# Nanobody variants against a Lysobacter DUF3861 family protein

The target is a DUF3861 family protein from Lysobacter: MAVREHRYRITVEHLAAPRADATLHPPLVFEDGNHDDLFRIVGLQRAGGRFASDDEAAAFAVGLKLLSEAVLRNRDDALLQSLKPALGDFIRRLKAAAGSGGPGAVD

The starting nanobody, numbered sequentially rather than by an antibody scheme: QWQLVESGGGLVQAGGSLRLSCTASGFTSIPYEMGWYRQTAGNEREWVALITDDRKPIYADSVKGRFTISRDNAKNTVYLQMNSLKPEDTAVYYCTADSYGRDGWFFDLYWGQGTPVTVSS

The two are predicted to dock like this:
């Protein structure tokens, strides 16, 4: 109850396949809750300058937060919990790099 | 500056008991989840016990029935009562806190310095 502040509907549309004659999948649609404002996190990653494009930054941000939420939600799953130390360290370092006073990596 | 101050480690004989505690300070709100991981030489950190701010504990299978985690939100302190200790419980025990970050990042994970626990046979 108190652990979810945001709810999202996520749609994945299969736009193209490597083979021009392949049948594309119908859209995948699912709902997910998240403790974070995903749009704010996307904005932070886009502003950080780490990625070659805004789409890559958004994909990274959404992917990271969806994975993180799965780890949080499944507290008694040993495999997912085994990831938490590394994921937490990574997120901390990612936030520290962003807080260094600007995007920076390739200015 | 945030701190996690651990206490209660040491040397104990098999079958004995220890009580670990960890007090969090310098956080803008009480951490969402606190608890312990442990680490033996040459291994990754292993989850031991975690407890949320609404006191929902989880335990690794290896410690269920022997260890009890509890939390005092007013003191921002988490406790691990370790009973029926075995030599395989020997490790460095790291307090951890997962605070919903001030900037909204979900895994805002912090680690204490670690407290050694040695269980002799």
């Amino acid at each position: 109850m108190a652990v979810r502040e945001h709810r999202y509907r996520i749609t994945v549309e299969h736009l193209a396949a490597p083979r021009a004659d392949a049948t594309l999948h119908p859209p995948l649609v699912f709902e997910d809750g998240n403790h974070d404002d995903l749009f704010r996190i996307v904005g932070l990653q886009r502003a950080g300058g780490r990625f070659a494009s805004d789409d890559e930054a958004a994909a990274f941000a959404v992917g990271l937060k969806l994975l993180s939420e799965a780890v949080l939600r499944n507290r008694d799953d040993a495999l997912l919990q085994s990831l938490k130390p590394a994921l937490g360290d990574f997120i901390r370092r990612l936030k520290a790099a962003a807080g260094s006073g600007g995007p920076g990596a390739v200015d | 500056q945030w701190q996690l101050v651990e206490s209660g480690g040491g040397l104990v004989q098999a079958g004995g008991s220890l009580r670990l505690s960890c007090t969090a300070s310098g956080f803008t709100s009480i951490p969402y989840e606190m608890g312990w991981y442990r680490q033996t030489a040459g291994n990754e950190r292993e989850w031991v016990a975690l407890i949320t701010d609404d006191r929902k504990p989880i335990y690794a299978d290896s410690v269920k029935g022997r260890f009890t985690i509890s939390r005092d939100n007013a003191k921002n302190t988490v406790y691990l009562q370790m009973n029926s200790l075995k030599p395989e419980d020997t490790a460095v025990y790291y307090c951890t806190a997962d605070s919903y970050g001030r900037d909204g990042w979900f895994f805002d994970l912090y680690w204490g310095q670690g407290t050694p626990v040695t269980v002799s046979s």

Every structure and binding change described here is computed from predicted interfaces, not measured.

## Side chains in CDR2 and CDR3

Round 1 makes L50I in the binder's CDR2. The starting design has no reliable placement on the target, so L50 has no assignable partners. The variant is predicted to bind worse, and the start remains the working design. Isoleucine moves the side chain's branch nearer the backbone, but the variant's position is also uncertain, so no contact explains the loss.

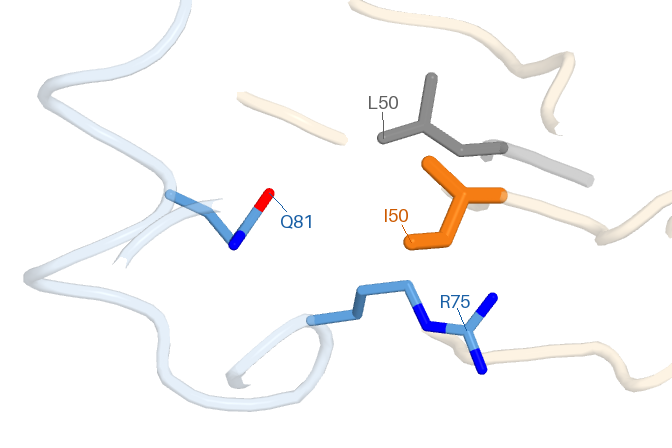
L50I beside target R75 and Q81, with the old side chain in gray, the new one in orange and target residues in blue. Only one of the repeated predictions is pictured each time, with dashes for its possible hydrogen bonds; only those that persist from model to model count as bonds in the text.

Round 2 tries D103W in CDR3, exchanging a small acid with undefined contacts for a large aromatic. The edit is expected to hurt and is dropped. The complex remains unsettled, leaving no way to tell whether lost charge or added bulk matters more.

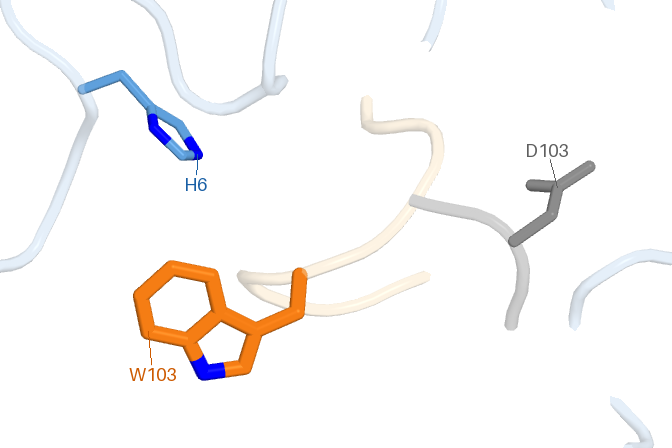
D103W near target H6, with the old binder laid onto the new pose.

Round 3 introduces T52W in CDR2, where the threonine's partners are likewise unknown. The modelled interaction gets weaker, so T52 stays. Tryptophan may be too large here, although there is no dependable structure to show a clash.

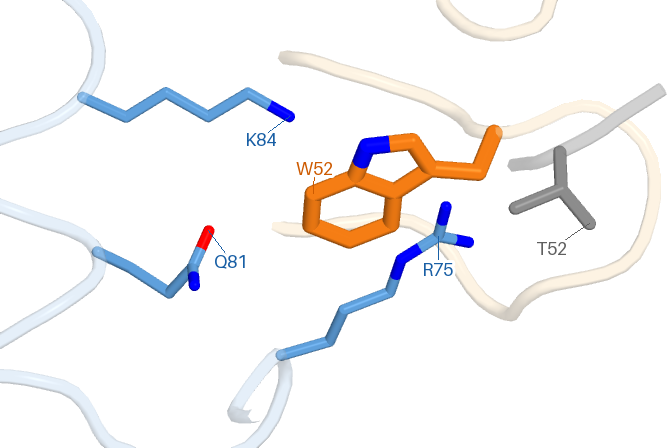
T52W with target R75, Q81 and K84.

Round 4 edits the same unplaced threonine with T52I, which keeps its branched shape but removes its hydroxyl. This is predicted to be deleterious and is set aside, again without a trustworthy pose. Both replacements are larger and more hydrophobic than threonine, suggesting that position 52 suits something small or polar.

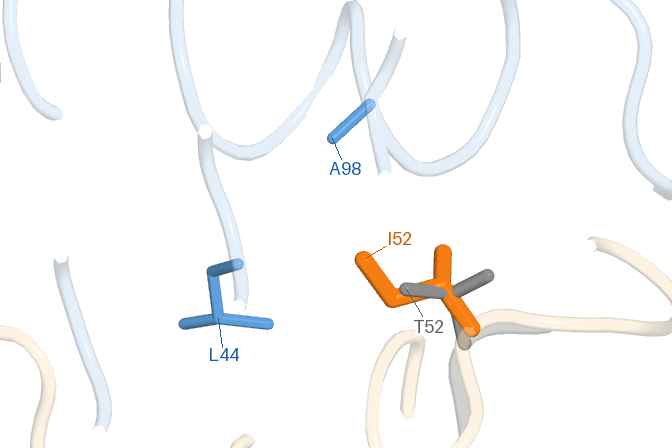
T52I near target L44 and A98, with the old binder superimposed on the new pose.

Round 5 makes D108M, replacing a CDR3 aspartate whose contacts cannot be assigned. The edit is predicted to be neutral, and the working design keeps D108. The flexible, uncharged methionine has no clear partners either, so the result says little about what this position needs in a well-seated binder.

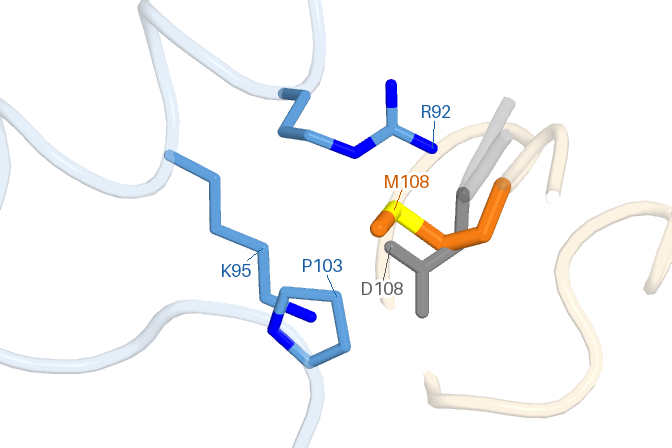
D108M with target R92, K95 and P103.

Round 6 trims the neighboring leucine, also without known partners, through L109A. The variant is predicted to bind worse and is discarded. Its docking is still uncertain, but a plausible cause is that alanine offers much less hydrophobic surface to bury.

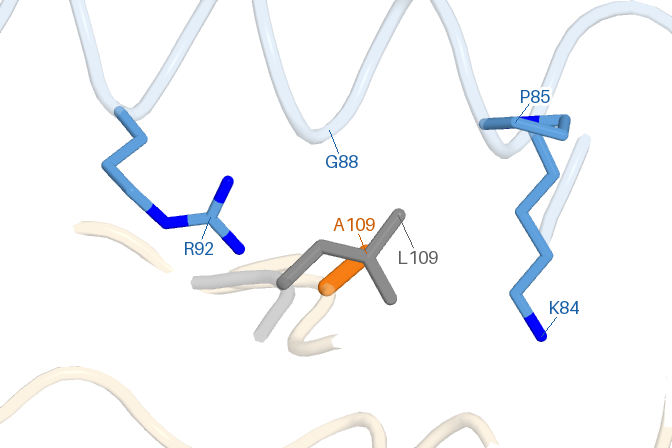
L109A among target K84, P85, G88 and R92.

## CDR2 and the first half of CDR3

Round 7 makes I58S in CDR2, where the isoleucine has no established contacts. The modelled interaction gets stronger, and this variant becomes the working design. The binder now has a credible pose, in which S58 lies against target R75 and hydrogen bonds to its backbone. A small hydroxyl-bearing side chain probably suits this target loop because it can approach the backbone and satisfy a polar group there, which isoleucine's hydrocarbon cannot do.

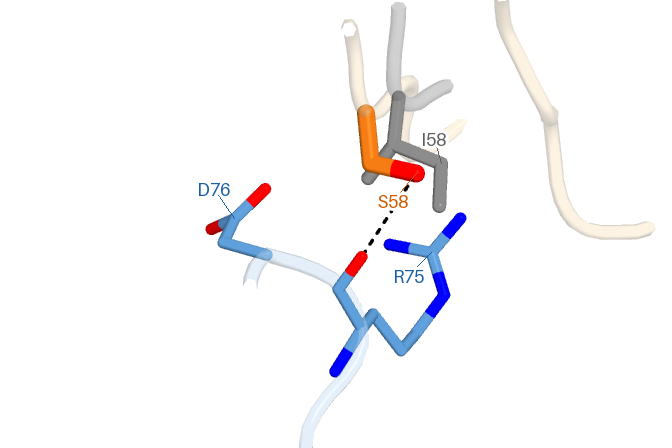
I58S beside target R75 and D76.

Round 8 tries S99R in CDR3, at a serine that only grazes target G104. Predicted binding is essentially unchanged, so the edit is not kept. The arginine finds no lasting partner, and binder W105 loses its packing against target L44. The added length and charge appear to have little to engage from this position.

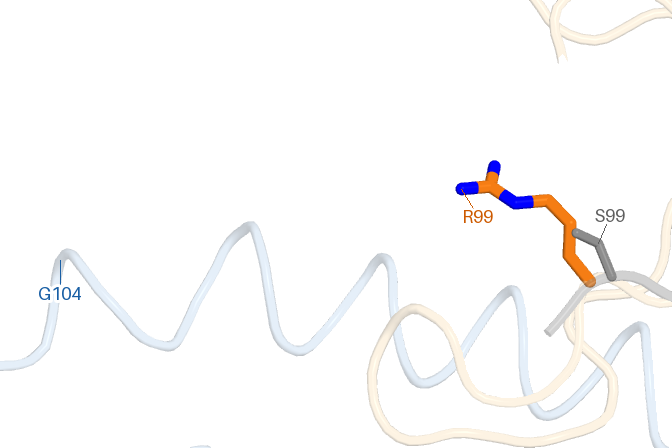
S99R near the target's G104.

Round 9 makes S58N, altering the serine that rests on target R75 and bonds to its backbone. The edit is expected to hurt, and S58 stays. Asparagine preserves both interactions and adds hydrogen bonds to target R75 and D76, so the contacts alone do not explain the result. Perhaps its larger amide costs more to orient and strip of water than those bonds repay. Serine's predicted advantage over both isoleucine and asparagine suggests that small size matters here.

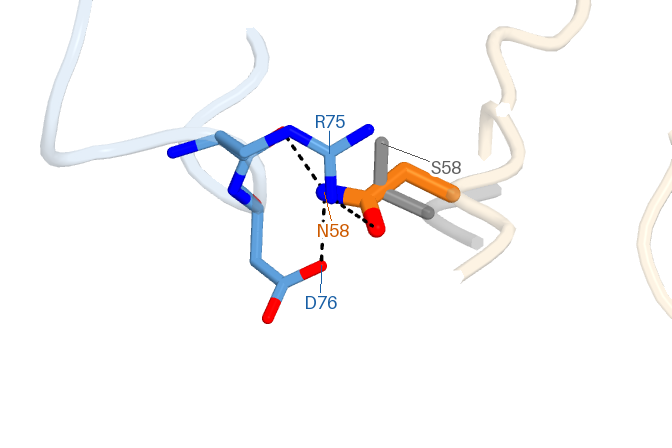
S58N with target R75 and D76.

Round 10 applies S99Q to the serine that brushes target G104. It is predicted to be neutral and is left out. Glutamine makes no persistent target contact, though elsewhere binder W47 comes to lie against target R75. With a charged and an uncharged replacement behaving alike, position 99 looks peripheral to the interface.

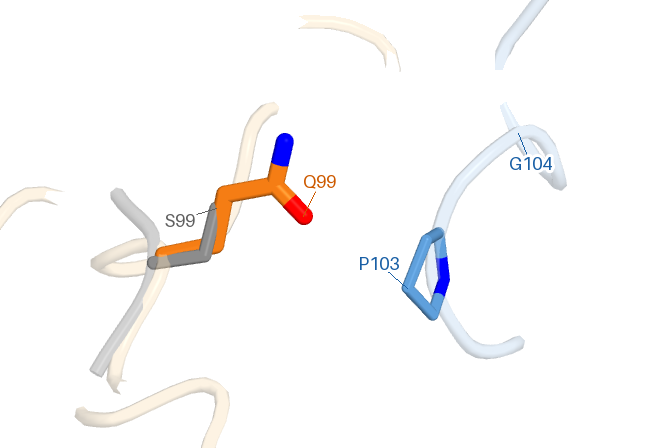
S99Q near target P103 and G104.

Round 11 makes R102L, replacing a CDR3 arginine that has no consistent contact with the target. The modelled interaction holds about level, and R102 is retained. Leucine stays unengaged too, while the backbone of binder F106 gains a hydrogen bond to target D36. Trading charge for hydrophobicity probably matters little when neither side chain settles against the target.

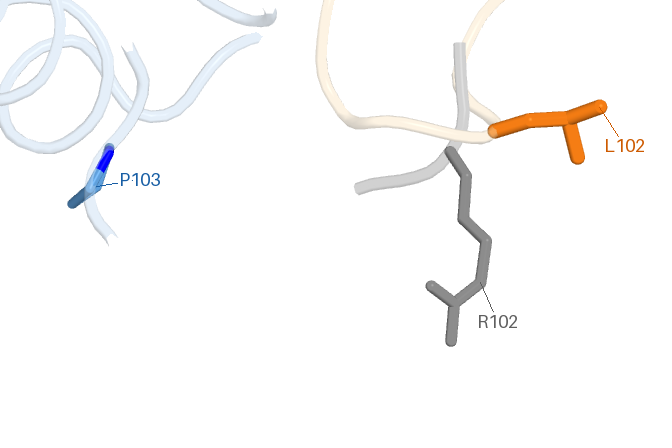
R102L near target P103.

Round 12 repeats L50I, now on the working design carrying S58, where L50 lightly touches target R75, Q81 and K84. The edit is predicted to be deleterious, so leucine remains. I50 packs against target R75, and hydrogen bonds appear from binder Y32, S58 and the F106 backbone to target R75, D76 and D36, respectively. The backbone of binder K56, however, loses its bond to target R75. These mixed changes offer no clear cause, but the agreement with round 1 suggests that branching near the backbone fits poorly at position 50.

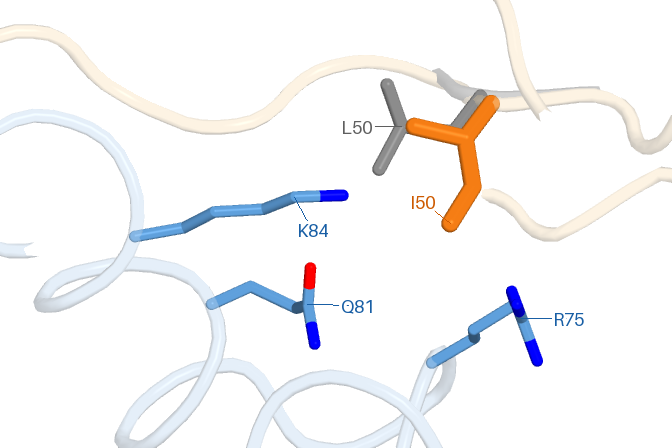
L50I with target R75, Q81 and K84.

Round 13 makes Y100F in CDR3, removing the hydroxyl from a tyrosine that both hydrogen bonds to and leans on target H35. The variant is predicted to bind about as well, and Y100 stays. Phenylalanine keeps only a glancing contact with that histidine. The lost hydrogen bond may have been worth little, as often happens when water can satisfy the same groups.

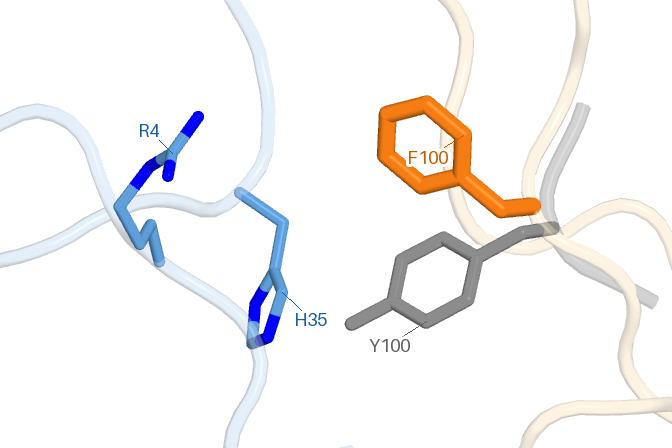
Y100F beside target R4 and H35.

Round 14 tries D98L, at a CDR3 aspartate that forms a salt bridge with target K84. The variant is predicted to bind far better and becomes the working design, carrying I58S+D98L. L98 packs against target L72 and K84. Target R75 gains a hydrogen bond from binder Y32 and packing from binder E33 and W47, while losing its bond to the binder's K56 backbone. Binder Y32 also leaves target L72, and binder F107 leaves target K84.

The likely lesson is that this spot is more hydrophobic than a salt bridge suggests. Lysine has a long hydrocarbon stem, and together with target L72 it offers a surface that leucine can cover without the cost of burying a charge. Target K84 still has an acidic partner in this design, binder E33.

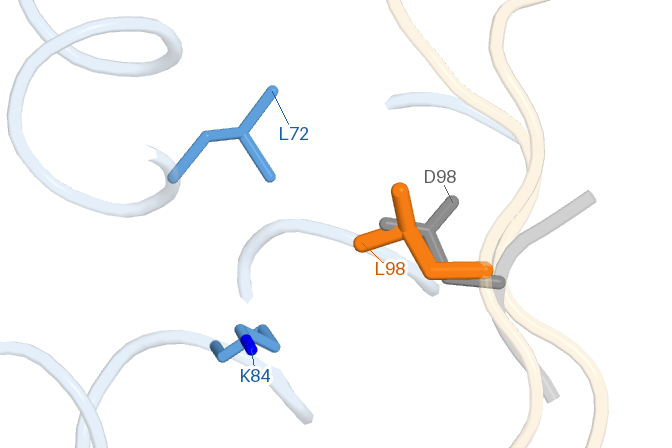
D98L with target L72 and K84.

## The second half of CDR3

Round 15 makes L109W, enlarging a leucine that sits against target K84 and G88. The modelled interaction gets much weaker, and the edit is rejected. Tryptophan keeps those partners and reaches target L87, while binder Y37 and R45 gain packing on target K84 and P85, respectively. Yet packing is lost between binder E33 and target R75, binder L50 and target Q81, and binder S58 and target D76. The bulky ring probably disturbs the neighboring fit as it makes room against the helix. Since alanine is also predicted to hurt, a medium-sized side chain seems to fit best.

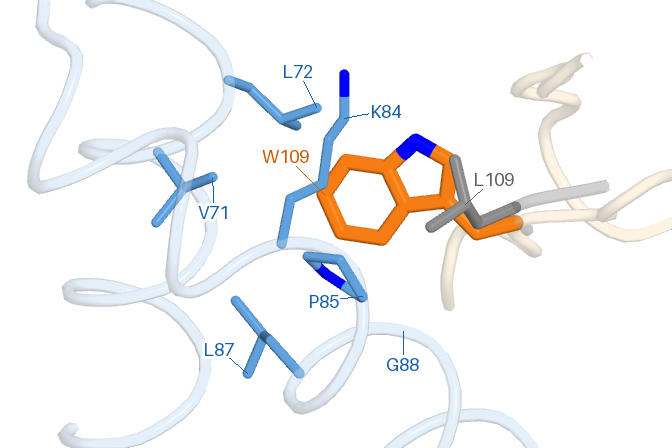
L109W among target V71, L72, K84, P85, L87 and G88.

Round 16 applies D108L to an aspartate that now forms a salt bridge with target K95. The edit is expected to hurt, so D108 stays. Leucine scarcely reaches that lysine. The backbone of binder L109 gains a hydrogen bond to target R92, but target R75 loses its bond to binder Y32 and its packing with binder E33, and binder L98 slips off target K84. Losing the charge pair is a likely contributor. Methionine removes the same charge without a predicted penalty in round 5, possibly because that unsettled design has no stable salt bridge to lose.

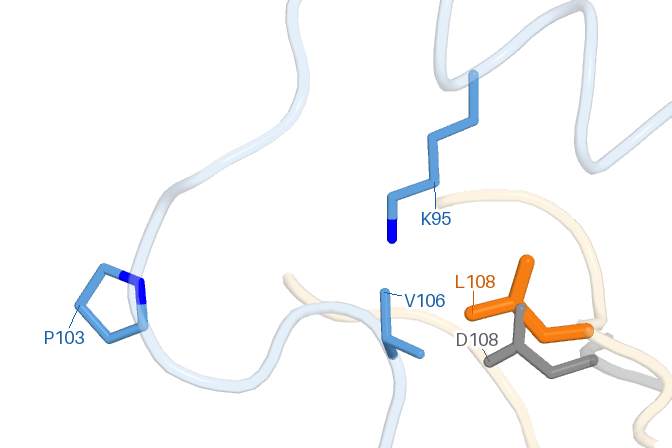
D108L near target K95, P103 and V106.

Round 17 makes G104H at the binder's own G104, which skims target D36, R40 and I41. The edit is predicted to be neutral and is not carried forward. H104 hydrogen bonds through its backbone to target R40, while packing disappears between binder L98 and target K84 and between binder W105 and target L94. The local gain and the more distant losses may roughly cancel.

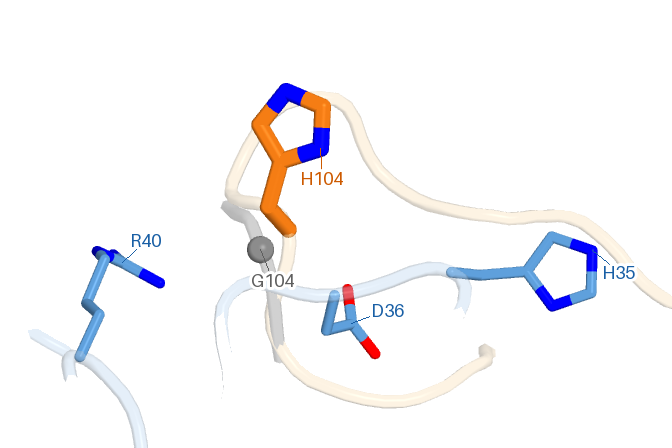
Binder G104H beside target H35, D36 and R40.

Round 18 tries F106I. The phenylalanine nestles among target I41, L64, K65 and I91, and its backbone hydrogen bonds to target D36. The variant is predicted to bind far worse, and F106 is kept. Isoleucine retains the backbone bond but lies against target H35 and D36 instead, and the binder shifts. Binder F27 now meets target P103, and binder Y32 trades its hydrogen bond to target R75 for packing on target R4 and L72. Binder E33 and L50 lose their packing on target R75 and Q81, respectively. The shorter, branched side chain probably cannot fill the space between the target's helices, leaving the loop without an anchor.

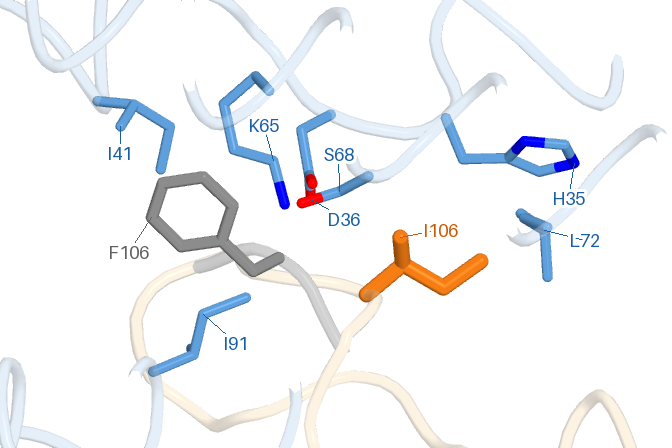
F106I with target H35, D36, I41, K65, S68, L72 and I91.

## The interface as a whole

The top-ranked variant is I58S+D98L, predicted to bind far better than the start, with moderate confidence in its modelled interface: QWQLVESGGGLVQAGGSLRLSCTASGFTSIPYEMGWYRQTAGNEREWVALITDDRKPSYADSVKGRFTISRDNAKNTVYLQMNSLKPEDTAVYYCTALSYGRDGWFFDLYWGQGTPVTVSS

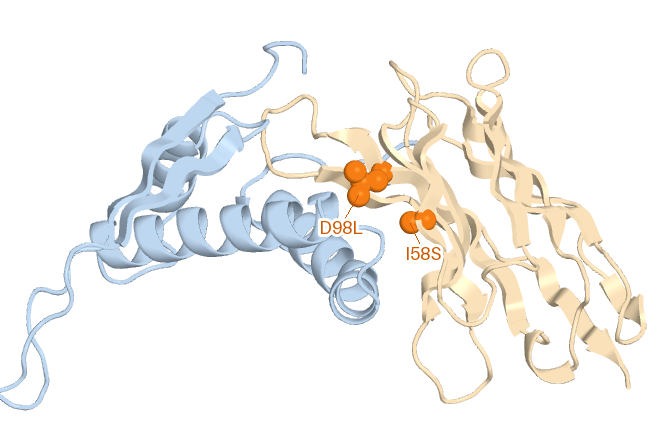
The whole final complex, with the target in pale blue, the binder in pale orange and the I58S+D98L side chains as orange spheres.

The predictions favor a hydrophobic CDR3 laid against the target's helices. Binder position 106 prefers phenylalanine to isoleucine for reaching target I41, L64, K65 and I91. Leucine suits binder position 98, against target L72 and K84, and position 109, against target K84 and G88. Binder W105 covers target L44, L94, K95 and A98, and binder F107 covers target S68, L72, L87, G88 and I91, though no edit tests either aromatic.

Around that core, the predictions favor an acid at binder position 108 facing target K95, which also pairs with binder D103. Near target R75, they favor a small serine at binder position 58, threonine at 52 and leucine at 50. Binder positions 99 and 102 appear indifferent to the replacements tried, and the edits at 100 and 104 bring no predicted gain.

The changes to avoid, on these predictions, are isoleucine at binder position 50, larger side chains at 52 or 58, an aspartate at 98, tryptophan at 103, loss of the ring at 106, leucine at 108, and a much smaller or larger residue at 109. Matching a side chain's size and polarity to its surroundings appears to count for more than adding hydrogen bonds.